User: The target is an SRPBCC family protein from Intrasporangiaceae: MSAVTERRRVAADVQEVWDRVTDMAAHGRHVPLTRITRQEELALGGTFVMRTSLGPLGFDDPMTVTGFDPPPAQPARLRLVKSGRLLSGWAEIVVRPVDGGSEVSWTEEAVPTSALLRALSRPADRLSRRATSELLTRILDGTLAGLPALPPVPPHGRG

The starting design is a 63-residue minibinder: SLMSFLYLLFLAKAENVIEESERKLAAGEVGDEERARLRRRKQEAKEMIPRFPRLFEEAERAQ

The two are predicted to dock like this:
């Protein structure tokens, strides 16, 4: 069980970045074959359902807000749990101020359920992590489109 | 890749539809109209599996 994290630094304030990355309908628009089909209030206990479909076949990815610290909280934080029949896991979006703008960090672990593993009879963990990284990239680049990237931070850590 | 993972998810979904339809048909408590619907849904799922490569190519183009 391992999570994937993607980060972006942009020249926009925390509120603007927050509004873009927590627009749950936009998440669906940036994922292939996917759209939001249920959208409750973005608050603790709120639920959202993404439906991914291909012809007559489809499946739901329901999510529930389990952590909600919107701006002006520092950092601003959204936490979701995923409880789909084929996929489970969690997501956390953190937006914090940095010099010149904001940094968004999105960490997600999407885990094939035992129902999916039994149906496929093959290991999906590596594929799931790669798919999650591509998904986060699509959503972050899509929702932050048009915002200037911040200059790289000079390295001063030594490994 | 994301498309490879989606392919696996839809394979699992198709197999789930087939199994669920078979279970309901075997239970024997459905009327004629529902029985026909379940057979049709089962057949559709079976026919979709070999079409997934083309369907995923078309869906990727539509993005």
């Amino acid at each position: 069980m391992s999570a994937v994290t993607e980060r972006r630094r942009v020249a926009a304030d925390v509120q603007e970045v927050w509004d873009r990355v927590t627009d749950m309908a936009a998440h669906g628009r940036h994922v292939p074959l996917t759209r939001i089909t249920r959208q409750e209030e973005l608050a603790l206990g709120g639920t959202f359902v993404m439906r991914t479909s291909l012809g007559p076949l489809g499946f739901d990815d329901p999510m529930t807000v389990t952590g909600f610290d919107p701006p002006p909280a520092q950092p601003a934080r959204l936490r979701l749990v995923k409880s789909g029949r084929l996929l489970s896991g969690w997501a956390e979006i953190v937006v914090r101020p940095v010099d010149g703008g904001s940094e968004v960090s999105w960490t997600e672990e999407a885990v094939p359920t035992s129902a999916l593993l039994r149906a496929l009879s093959r290991p999906a963990d590596r594929l799931s992590r790669r798919a999650t990284s591509e998904l986060l990239t699509r959503i972050l680049d899509g929702t932050l489109a048009g915002l200037p990237a911040l200059p790289p931070v000079p390295p001063h850590g030594r490994g | 890749s994301l498309m490879s993972f989606l392919y696996l998810l839809f394979l699992a979904k198709a197999e789930n539809v087939i199994e669920e339809s078979e279970r309901k048909l075997a239970a024997g408590e459905v009327g004629d109209e529902e029985r026909a619907r379940l057979r049709r849904r089962k057949q559709e799922a079976k026919e979709m599996i070999p079409r997934f490569p083309r369907l995923f190519e078309e869906a990727e183009r539509a993005q």

Where do they meet?

Reply: The site is largely hydrophobic. The binder's first helix lies against target strand residues such as L54, L57 and F59, and helical ones such as L120, L127 and L135. Its second helix reaches target L33, L54 and P56. All structures and binding effects here are computed predictions, not measurements.

User: Call the best design so far the parent. Does F5M make the association less stable?

Reply: No, predicted stability is about the same, so the parent stays. In the first helix, methionine meets target L127, S128 and A131 just as phenylalanine does, suggesting that the ring is dispensable.

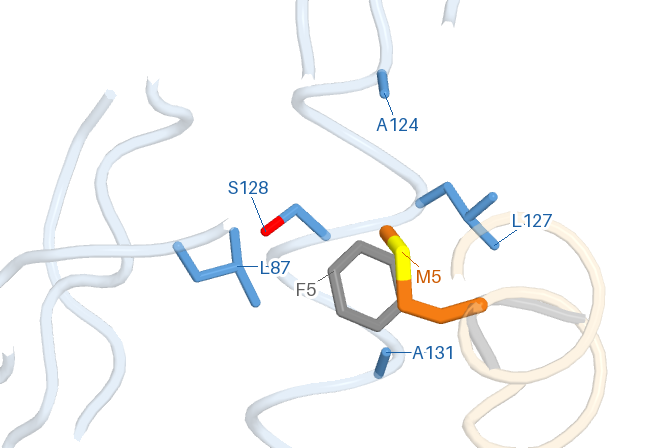
F5M near target L127, S128 and A131, with the old side chain gray, the new one orange and target residues blue. Only one of the repeated predictions is pictured each time, with dashes for its possible hydrogen bonds; the description keeps to bonds found in a majority of the models.

User: What do R41V and F56G do to the strength of the complex?

Reply: They are predicted to weaken it greatly, and are dropped. In the parent's second helix, R41 hydrogen-bonds to the target's P56 backbone and F56 covers target L33 and L54. The mutant cannot be placed reliably. Glycine removes a hydrophobic surface and may loosen the helix, but the two effects are not separated.

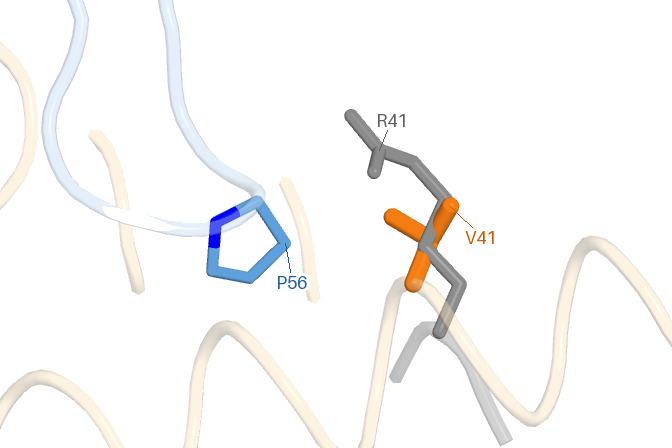
R41V beside target P56, overlaid on the parent's pose.

User: Do L2Y and F10A improve affinity?

Reply: No, predicted affinity drops sharply, with no dependable binding geometry. In the parent, L2 nestles against target P32, E134, L135 and R138, while F10 lies across T52, S53, L54, L57 and F59. Tyrosine may crowd the first spot, or alanine may leave the second hollow. Neither change is kept.

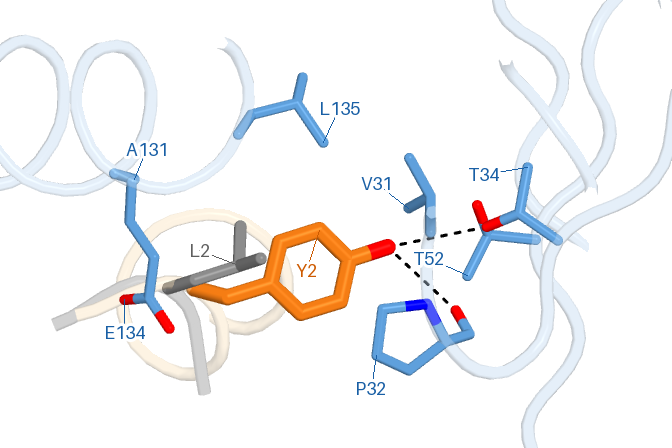
L2Y near target P32, E134 and L135.

User: Is binding enhanced by L55F?

Reply: Yes, it is predicted to be enhanced, and this mutant becomes the parent. Leucine in the second helix reaches only target L54, whereas phenylalanine also reaches L33. The larger ring probably covers this greasy patch better. Binder F10 also picks up target L33, and binder E44 meets target P56.

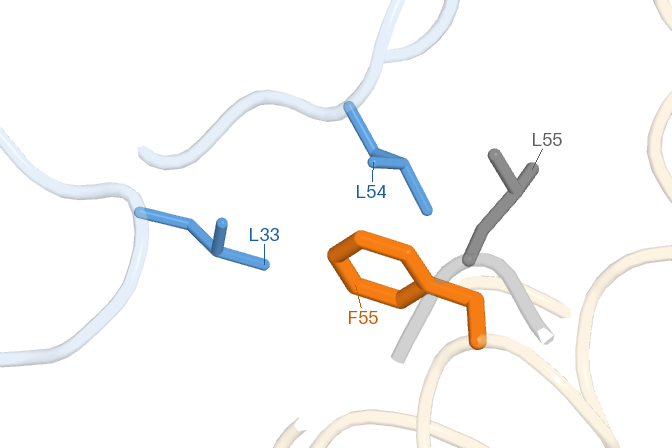
L55F beside target L33 and L54.

User: Are F10Y and K13Y likely to harm binding?

Reply: Yes, severe harm is predicted, so the parent stands. F10 sits among mostly nonpolar target residues, and K13 now only grazes target G58. The mutant's placement is uncertain. A buried hydroxyl at 10 or a bulky ring at 13 could be responsible.

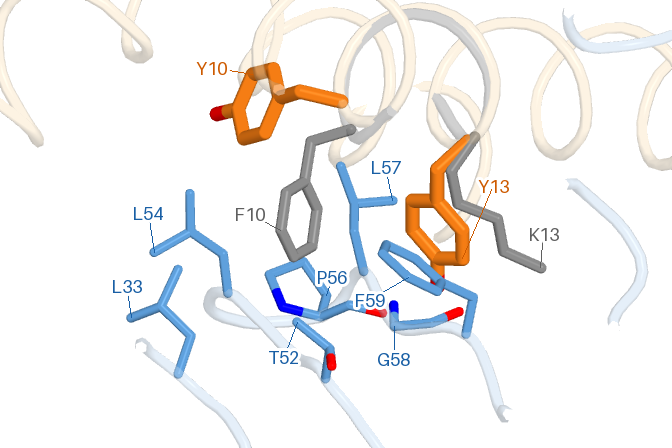
F10Y and K13Y near target L54, L57, G58 and F59, overlaid on the parent's pose.

User: How does K13A affect the thermodynamic favourability of binding?

Reply: It goes down in the prediction, and the change is discarded. Alanine loses lysine's light touch on target G58. Binder A14 gains target L57, but binder R41 and E44 both let go of target P56. A small side chain here may let the binder shift.

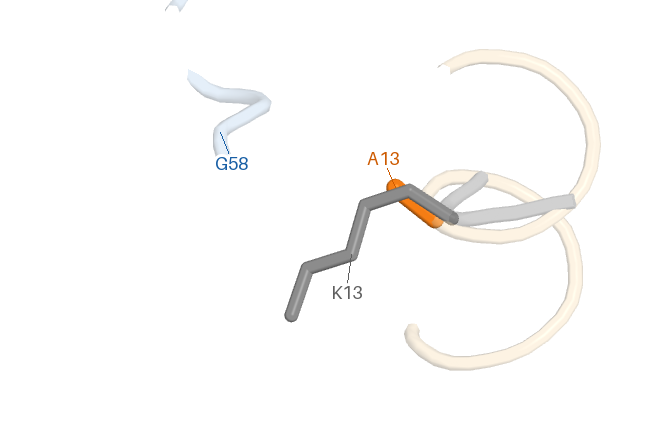
K13A beside target G58.

User: Do K13E and E15K make the association less stable?

Reply: No, the modelled association becomes more stable, and both carry forward. E13 rests against target G58 and forms a salt bridge with R85, whose positive charge should suit glutamate better than lysine. Where E15 only brushes target A119, K15 leans on it and hydrogen-bonds to its backbone. Either change, or both, may account for the gain.

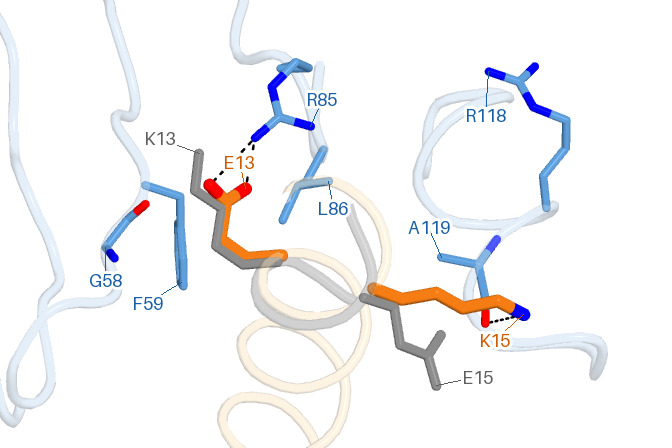
K13E and E15K near target G58, R85 and A119.

User: What does F52L do to the strength of the complex?

Reply: It is predicted to strengthen it, giving a new parent. Phenylalanine in the second helix contacts target L54 and L57, while leucine hardly reaches L54. Elsewhere, binder L6, A14 and F56 gain contact with target P32, L57 and L33, respectively. Less bulk perhaps lets the rest of the binder settle closer.

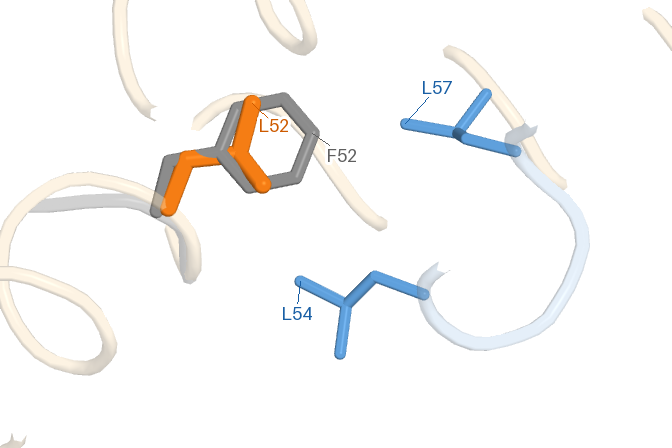
F52L beside target L54 and L57.

User: Does L8T improve affinity?

Reply: No, predicted affinity is steady, and L8 remains. Threonine keeps target L120 but loses L127, while binder L52 gains target L57. This first-helix position seems to tolerate a smaller, more polar residue.

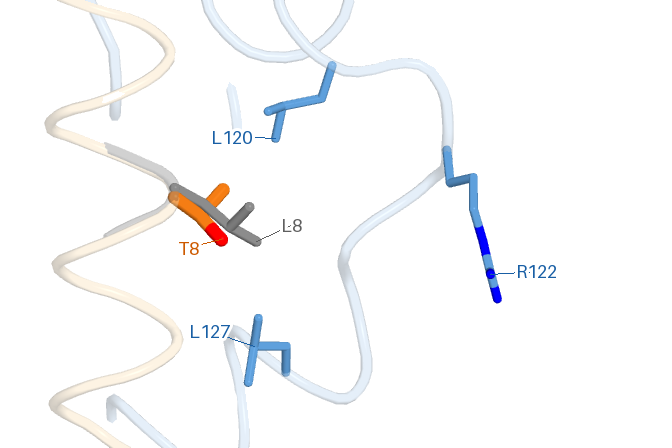
L8T near target L120 and L127.

User: Is binding enhanced by F5V?

Reply: No, modelled binding is essentially unaltered, so F5 stays. Phenylalanine now touches target L87, L127, S128 and A131, and valine retains only A131. Binder S4 and L8 also lose target L127. Those contacts apparently contribute little.

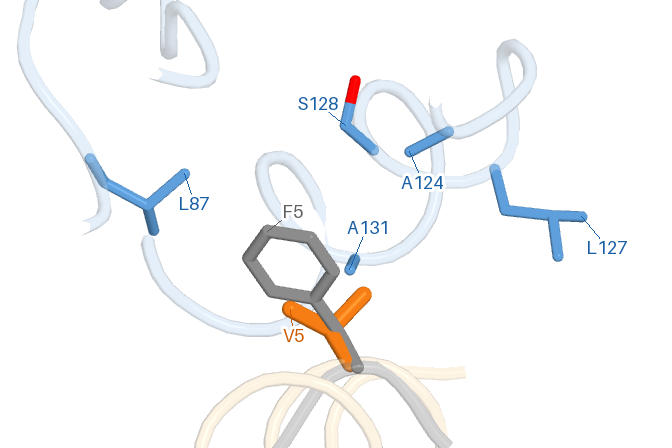
F5V near target L87, L127, S128 and A131.

User: Is F5E likely to harm binding?

Reply: No, it is predicted to be neutral, and the parent is unchanged. Glutamate keeps target L127 and A131 but gives up L87 and S128, and binder S4 and L8 again lose L127. Tolerance of a charge suggests that this position is partly exposed to water.

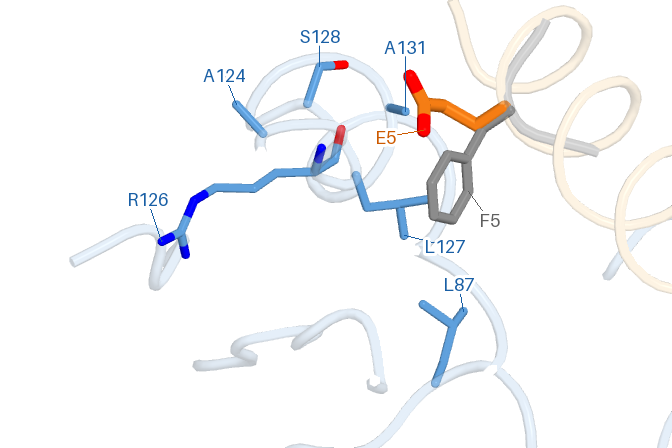
F5E near target L87, L127 and A131.

User: How does E44D affect the favourability of binding?

Reply: The computed favourability hardly moves, so E44 is retained. Both acids touch target P56 from the second helix, and the shorter reach seems sufficient.

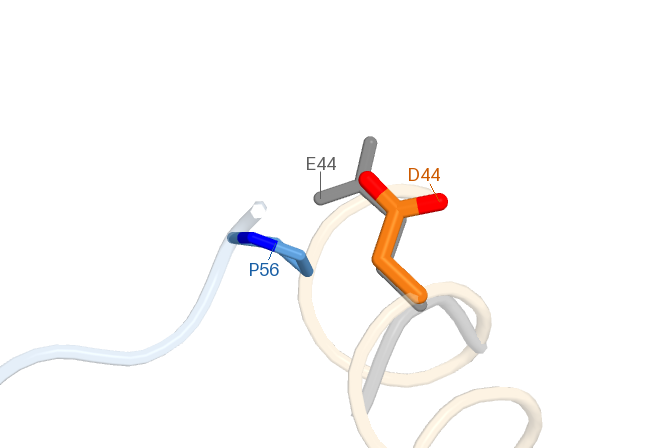
E44D beside target P56.

User: Do L2I and L9F make the association less stable?

Reply: Yes, it is predicted to become less stable, and both are set aside. I2 keeps the backbone hydrogen bond to target E134 and contact with L135 and R138, but no longer nestles against P32 and E134. F9 meets target F59, L86, L87 and L116, as leucine does. Binder F5 loses target L87, and binder N16 gains target R85. Either new shape could be the poorer fit.

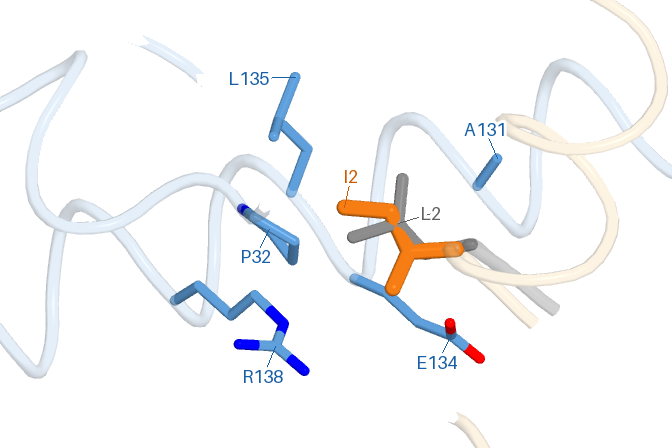
L2I near target P32, E134, L135 and R138.

User: What do L52M and F55W do to the strength of the complex?

Reply: They weaken it greatly in the prediction, so neither is adopted. M52 touches target L54 more fully than leucine does, but W55 keeps only L54 and loses phenylalanine's contact with L33. Tryptophan may be too large here, though methionine could share the blame.

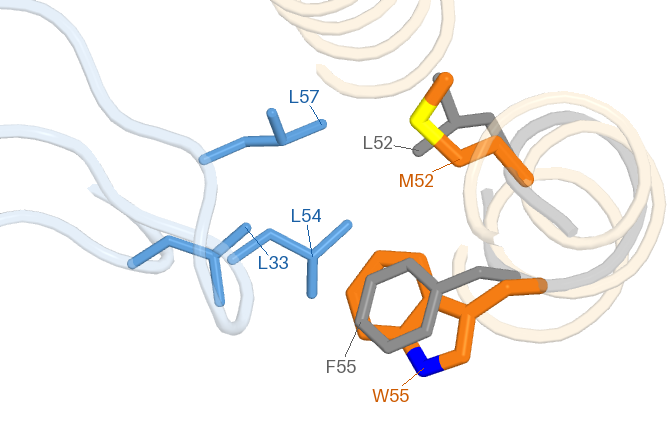
L52M and F55W near target L33, L54 and L57.

User: Does S4D improve affinity?

Reply: No, expected affinity holds steady, and S4 stays. Near the start of the first helix, serine and aspartate both touch target L127, and the added charge finds no salt-bridge partner.

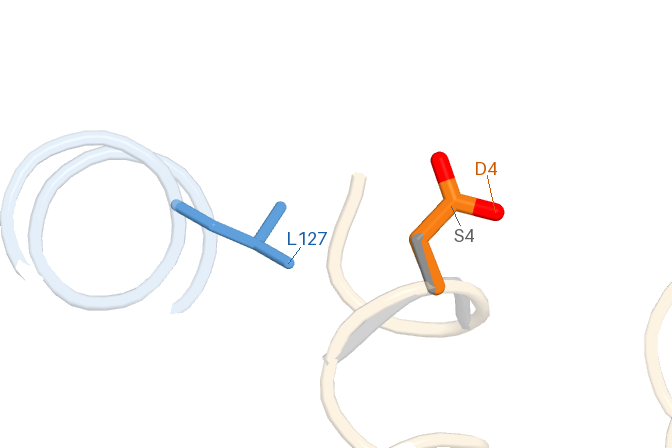
S4D beside target L127.

User: Is binding enhanced by R41E?

Reply: No, it is predicted to be essentially unaltered, and the parent stands. Glutamate loses arginine's hydrogen bond to the target's P56 backbone and makes no lasting contact, while binder N16 gains target R85. That bond looks expendable, which points toward F56G in the earlier pair, although R41V is never tested alone.

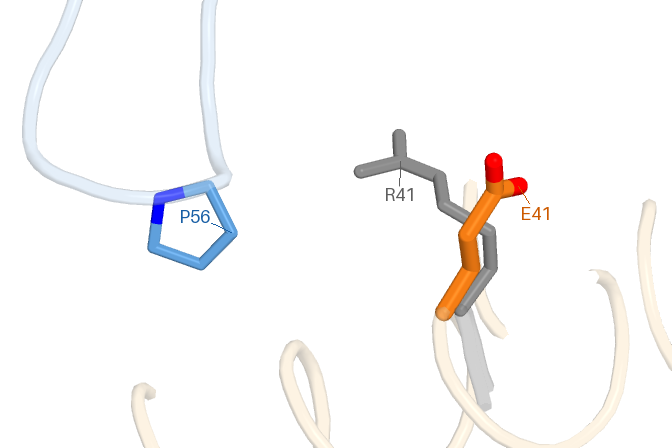
R41E beside target P56.

User: Which design is best overall?

Reply: The one carrying K13E, E15K, F52L and L55F. It is predicted to bind far better than the start, with a confidently modelled interface: SLMSFLYLLFLAEAKNVIEESERKLAAGEVGDEERARLRRRKQEAKEMIPRLPRFFEEAERAQ

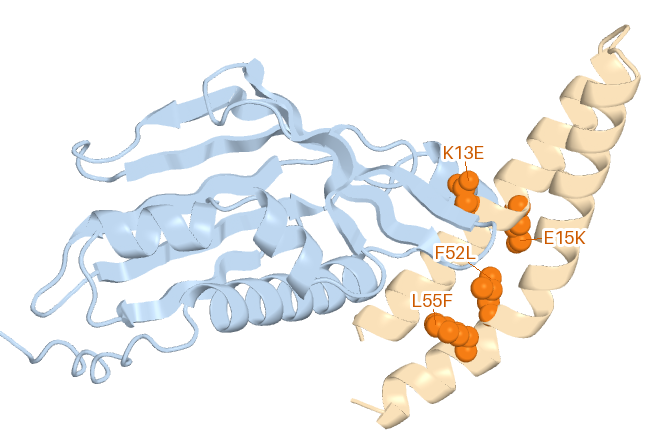
The whole final complex, with the target pale blue, the binder pale orange and side chains that differ from the start as orange spheres.

User: What does this target want from a binder?

Reply: The predictions favor well-fitted hydrophobic side chains. Binder F10 covers the target strands around L54, L57 and F59, and F55 and F56 cover target L33 and L54. Binder L2 sits by target P32 and L135, and L9 by target F59 and L87. The evidence for keeping L2, L9, F10 and F56 comes from paired changes, so their individual importance is uncertain. Size matters both ways: phenylalanine does better than leucine at 55, and the reverse holds at 52.

On the polar side, the predictions favor E13 facing target R85 together with K15 reaching the target's A119 backbone. Binder positions 4, 5, 8, 41 and 44 tolerate the single changes tried. Avoid alanine at 13, and be wary of stripping the ring from 10 or 56, or of putting bulkier aromatics at 2, 9, 10, 13 or 55.